Biochemist: The starting design is a nanobody against an ATPase from a Clostridiales bacterium.

Target: MKVRKRNGSIQAFSIDKIRLTLECISDDLNQPLTGSDLSLLTEEIERKVIQTGKSIIDSAEIKKIVVEVLEKLGFKRIAKAYDEFDKSKY

Nanobody: QVQLQESGGGVVGPGGSLRLACAFSGRTSSVRLFAWFRQTPGEERDFVAAISWRGGTTSYGDFVEGRFTITRDNAKNTVNLQMNFLKPEDTADYYCAAGRFPLSPDGADYWGQGTQVTVSS

Structure prediction before any mutation:
């Protein structure tokens, strides 16, 4: 599966990059996600990404999935921070 | 302030291996990730690998294709990149980076001076 970035470039989908992002954002908020939280979140996110059935998915759609999973599982502050996170800065 | 110093670069034939080290010192309390980048002249710095400070989670650039391994050695205060099955395309200056989210060059707060890797055919 591939990801179309905002600039149009195509990259392989990497759940590990999402895990790193969640770890960093939660640490910045002083609400560190445990290893168990990270595993649960990334498993659910990856499942939803696969369920789209797409061979190429827009990065914006991945962001919506991540925010949605975070909100569903009760991580509302982290969800807001993820939604506001600008990858072009990082 | 964090200081980073790379070592271990050199010249190797195709299919060979090198092990890069990044020695770090200073105040690392704000550092979330350590990363390696590489750069050829006239190009942007490309992400190679990252390792998280707290959890040890790793991520690799697509071109790595399982050939490189990033690790941290707490006893030596180093972040290491084991590079196997090297290709001429891997020829570049390799930079150690650290910060909150150095998965792109703009996310790095600290940089080393770089170490040259040359894979000659």

How does it sit, numbering each chain sequentially rather than by an antibody scheme?

Structural biologist: Mostly along a target helix. Binder Arg32 and Arg54 form salt bridges with target Asp28 and Asp27 respectively, binder Ser52 hydrogen-bonds to target Glu23, and binder Phe101 lies against target Thr21, Cys24, Phe85 and Tyr90. All structures and binding effects here are computed, with none tested experimentally.

Biochemist: That design is the reference until something beats it. In CDR2, Thr58 only grazes target Asp16. Does T58N improve recognition?

Structural biologist: No, predicted recognition is about the same. Asn58 is equally peripheral. Binder Leu33 gains contact with target Leu20, and binder Thr57 a hydrogen bond to target Arg19, without evident benefit.

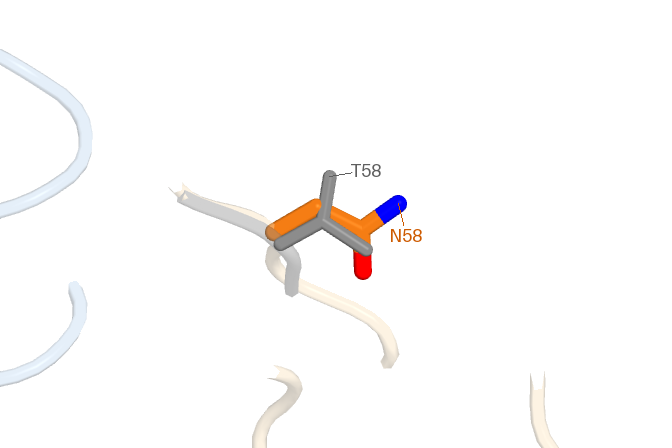
T58N, with the old side chain gray and the new orange; target residues, blue in other close-ups, are too distant to appear. Only one of the repeated predictions is pictured each time, with dashes for its possible hydrogen bonds; a bond that most other predictions lack is treated as absent in the text.

Biochemist: Binder Ser52 hydrogen-bonds to target Glu23. Is S52D better, worse or the same as the reference?

Structural biologist: Far worse, by prediction. No reliable pose emerges, but a carboxylate replacing a hydrogen-bond donor would probably repel the glutamate.

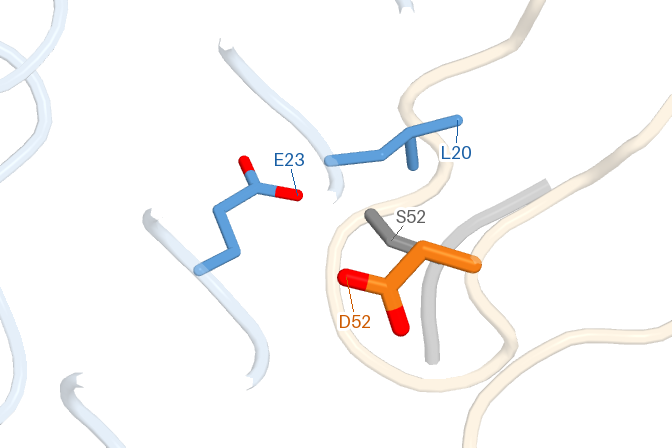
S52D with target Leu20 and Glu23.

Biochemist: In CDR2, Arg54 pairs with target Asp27 and hydrogen-bonds to the backbone of target Leu33. Does R54T make the binder less sticky?

Structural biologist: Yes, it is predicted to be much less sticky, with no trustworthy pose. Short, neutral threonine presumably cannot replace those links, which this loop seems to depend on here.

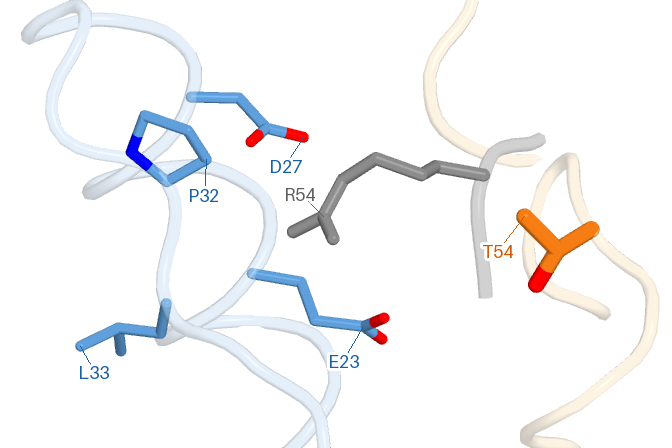
R54T with target Glu23, Asp27, Pro32 and Leu33.

Biochemist: Next door, Gly55 hydrogen-bonds through its backbone to target Glu23. Is G55R expected to bind less well than the reference?

Structural biologist: No, better binding is predicted, and this becomes the reference. Arg55 lies along target Glu23 and takes up the links to target Asp27 and the Leu33 backbone, while binder Arg54 loses its salt bridge. Binder Leu103 also gains contact with target Lys17. A long cation probably suits this acidic patch.

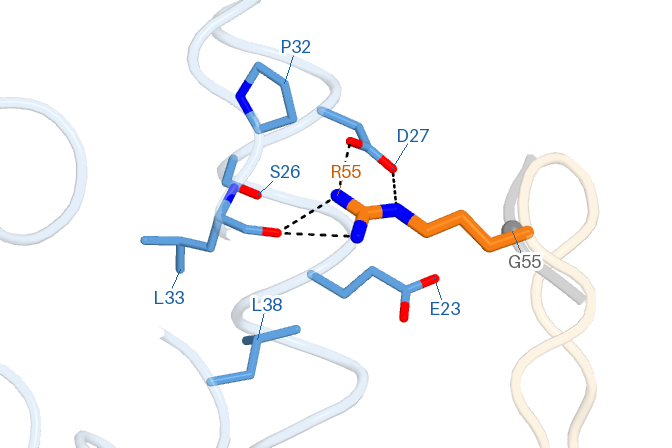
G55R, the old binder overlaid on the new pose, with target residues including Glu23, Asp27 and Leu33.

Biochemist: In CDR3, Asp106 skims target Asn7 and Lys89. Would I regret ordering D106G?

Structural biologist: Not really; predicted binding is essentially unchanged. Glycine just brushes target Lys89, suggesting the acid contributes little.

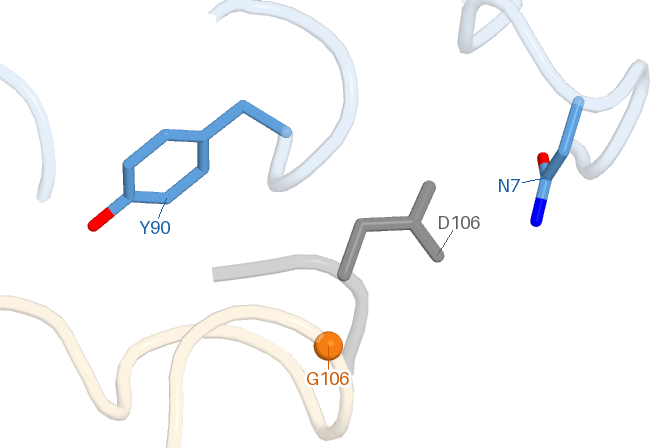
D106G with target Asn7 and Tyr90.

Biochemist: Leu103, also in CDR3, rests against target Lys17 and Leu20, with a backbone hydrogen bond to that lysine. What verdict would you give L103N?

Structural biologist: Unfavourable; predicted binding goes down. Asn103 hardly reaches either residue and the hydrogen bond disappears. Losing nonpolar packing probably outweighs a new salt bridge between binder Arg100 and target Asp28.

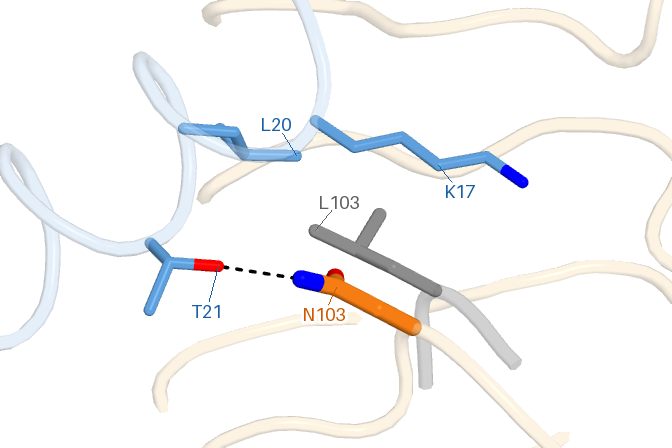
L103N with target Lys17, Leu20 and Thr21.

Biochemist: Gly107 in that loop has no consistent target contact. Does G107K improve recognition?

Structural biologist: No, modelled recognition is unaffected. The lysine lies against target Lys87 and Lys89, where like charges may cancel any packing benefit.

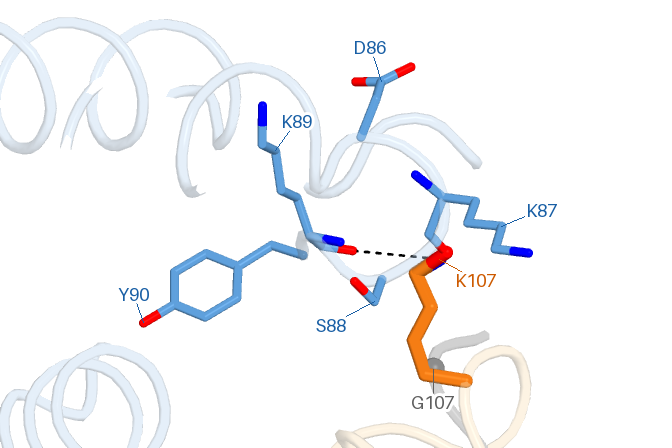
G107K with target residues Asp86 through Tyr90.

Biochemist: Back to binder Ser52 and its hydrogen bond to target Glu23. Is S52I better, worse or the same?

Structural biologist: Predicted to be far worse, and without a dependable pose. Isoleucine's branched, nonpolar side chain cannot donate that bond, which is a plausible cause.

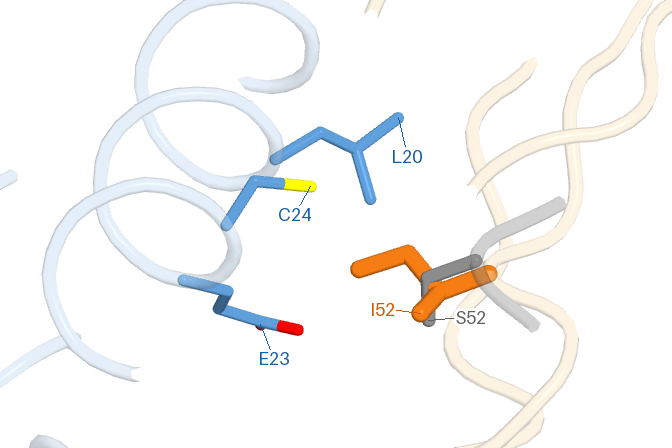
S52I with target Leu20, Glu23 and Cys24.

Biochemist: In CDR2, Ser59 lightly touches target Ser14, Asp16, Lys17 and Leu20. Is the binder less sticky with S59K?

Structural biologist: Yes, less sticky in the prediction. Lys59 hydrogen-bonds to target Ser14 and meets Asp16 and Lys17. But target Lys17 loses its packing with binder Phe47 and its hydrogen bond with binder Leu103, so the added bulk and charge may disturb that neighbourhood.

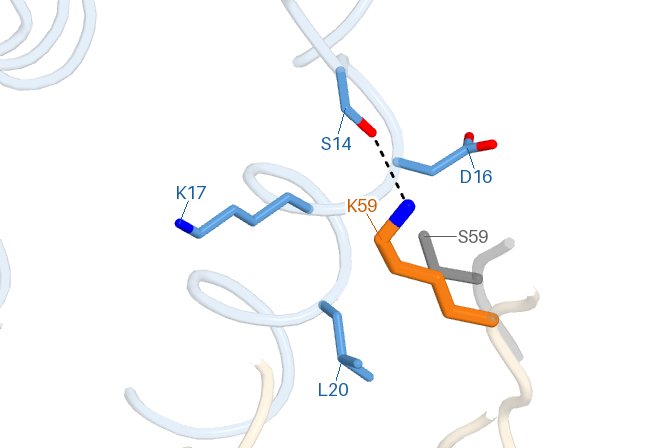
S59K with target Ser14, Asp16, Lys17 and Leu20.

Biochemist: In the current reference, binder Arg54 only brushes target Asp27. Would R54N be expected to bind less well?

Structural biologist: No, comparable binding is predicted. Asn54 brushes the same residue. With binder Arg55 supplying the salt bridge, position 54 probably matters less than in the R54T trial, though the replacements also differ.

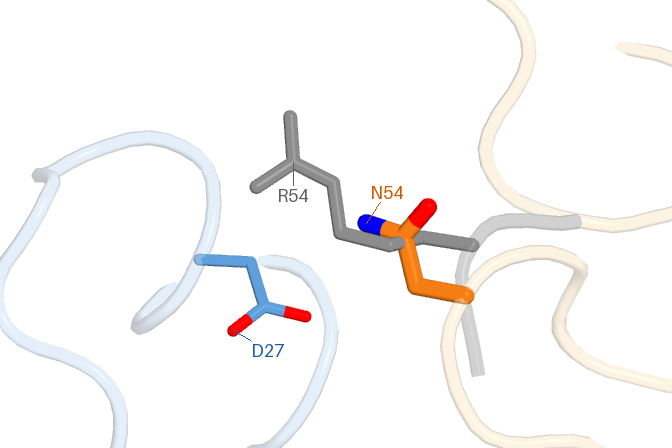
R54N with target Asp27.

Biochemist: Binder Asp106 still skims target Asn7 and Lys89. Is D106H an order I'd regret?

Structural biologist: Not really; computed binding hardly moves. Histidine settles against target Tyr90, while binder Arg32 loses contact with target Cys24. Position 106 looks tolerant.

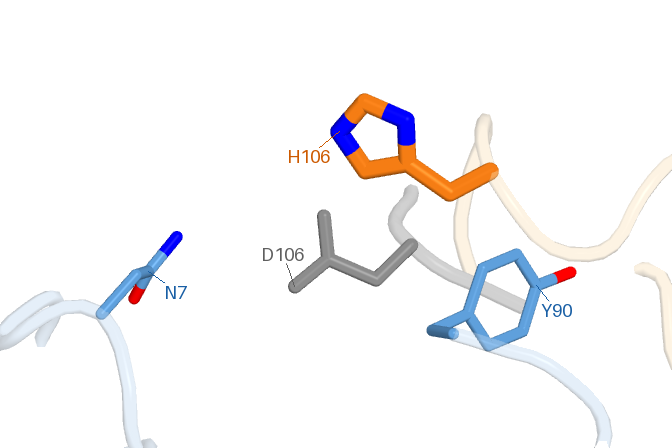
D106H with target Asn7 and Tyr90.

Biochemist: In CDR3, Ser104 makes glancing contact with target Gln11 and Tyr90. Your verdict on S104I?

Structural biologist: Unfavourable; expected binding drops. Isoleucine presses against target Tyr90, but binder Phe101 loses contact with target Cys24. The extra bulk may shift the loop.

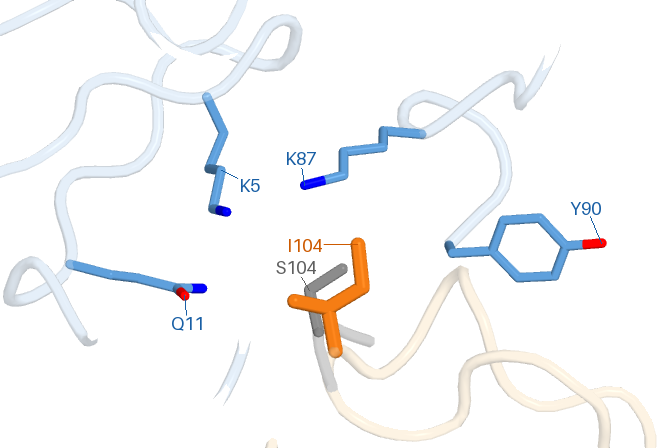
S104I with target Lys5, Gln11, Lys87 and Tyr90.

Biochemist: The binder's own Leu33, in CDR1, sits against target Leu20 and Cys24. Does L33G improve recognition?

Structural biologist: No, predicted recognition stays level. Glycine gives up both contacts, while binder Arg32 gains packing against target Asp27. The contacts don't clearly explain why the loss is tolerated.

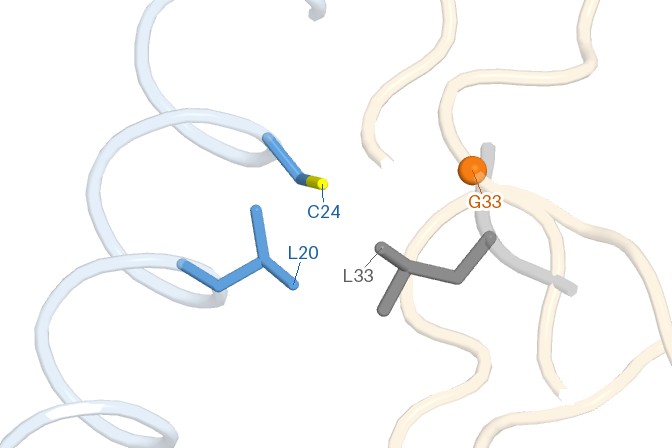
L33G with target Leu20 and Cys24.

Biochemist: In CDR2, Thr57 leans on target Leu20 and hydrogen-bonds to target Glu23. Is T57S better, worse or the same?

Structural biologist: Better, by prediction, so the reference is now G55R+T57S. Serine keeps the hydrogen bond and sheds the leucine contact. Removing the methyl group may let the hydroxyl sit more comfortably.

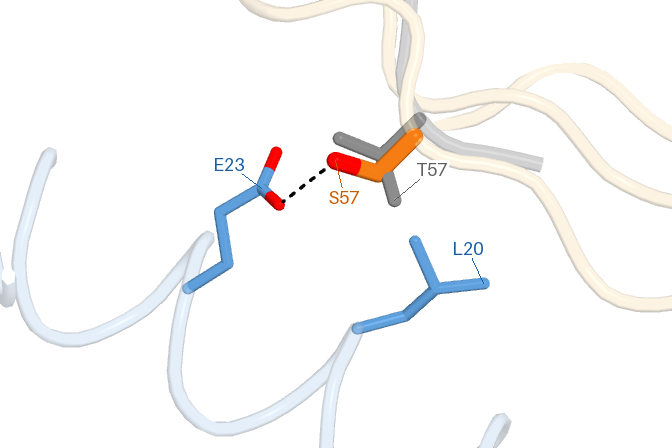
T57S with target Leu20 and Glu23.

Biochemist: Binder Arg55 now forms salt bridges with target Glu23 and Asp27 and hydrogen-bonds to the target's Leu33 backbone. Does the reversion R55G make the binder less sticky?

Structural biologist: Yes, it is modelled as less sticky. Glycine offers only a backbone hydrogen bond to target Glu23. Binder Ser57 picks up target Arg19 and Leu20, apparently too little to replace the charge pairing.

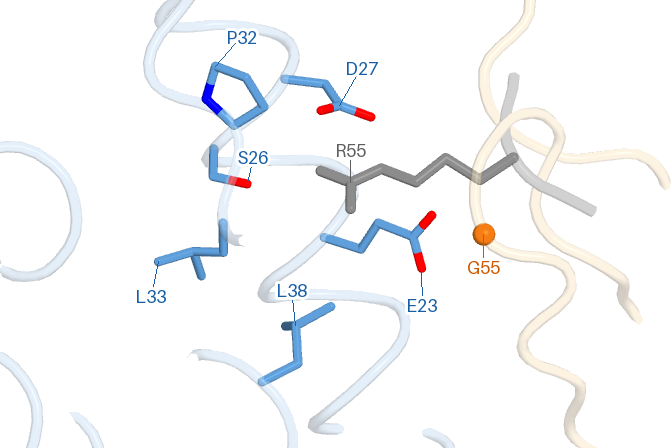
R55G with target residues including Glu23, Asp27 and Leu33.

Biochemist: Binder Ser52 retains its hydrogen bond to target Glu23. Is S52N expected to bind less well than the reference?

Structural biologist: No, far better binding is predicted, and the mutation joins the reference. Asn52 bonds to the same glutamate, and binder Arg32 gains packing against target Asp27. The amide may donate with better geometry, though the contacts don't explain so large a gain.

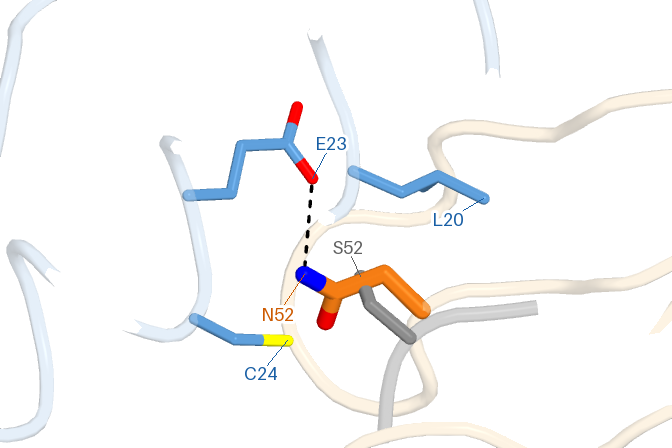
S52N with target Leu20, Glu23 and Cys24.

Biochemist: With binder Asn52 now hydrogen-bonded to target Glu23, would I regret ordering N52D?

Structural biologist: Probably; predicted binding gets far worse. Asp52 puts a negative charge beside that glutamate. Binder Arg32 gains a salt bridge to target Asp27, and binder Phe101 reaches target Ile25, but repulsion likely dominates, since aspartate and asparagine are so similar in shape.

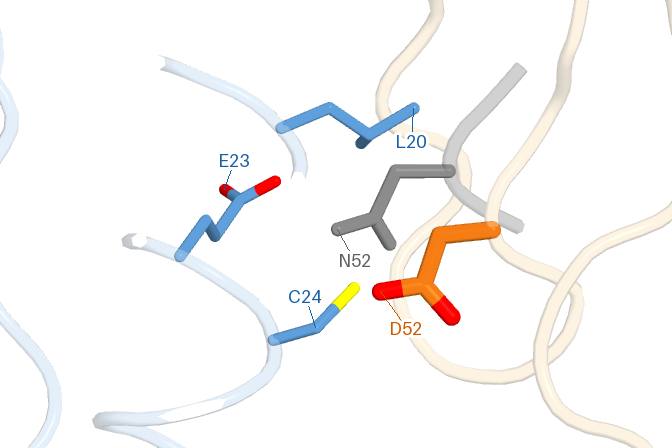
N52D with target Leu20, Glu23 and Cys24.

Biochemist: Which design comes out best overall?

Structural biologist: S52N+G55R+T57S, which has a confidently modelled interface and is predicted to bind far better than the start.

Its sequence: QVQLQESGGGVVGPGGSLRLACAFSGRTSSVRLFAWFRQTPGEERDFVAAINWRRGSTSYGDFVEGRFTITRDNAKNTVNLQMNFLKPEDTADYYCAAGRFPLSPDGADYWGQGTQVTVSS

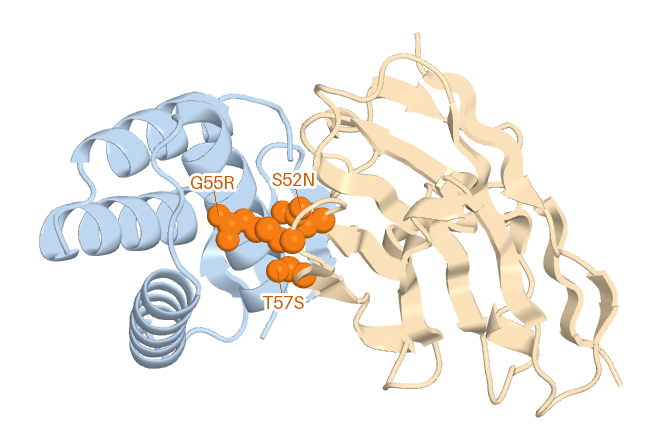
The final complex, with the target pale blue, the binder pale orange and the S52N+G55R+T57S side chains as orange spheres.

Biochemist: So what does this target want from a binder?

Structural biologist: The predictions favor hydrogen-bond donors and positive charge facing target Glu23, Asp27 and Asp28. On the binder, that means a neutral donor at 52, preferably asparagine, with arginine at 55 and serine at 57. They also favor nonpolar Leu103 against target Lys17 and Leu20. Binder Arg32 supplies a salt bridge and Phe101 aromatic packing, although no trial varies them.

They disfavor an acid or isoleucine at binder position 52, lysine at 59, asparagine at 103, isoleucine at 104, and leaving CDR2 without an arginine for target Asp27. Binder positions 33, 58, 106 and 107 tolerate the mutations tried, as does 54 once Arg55 is present.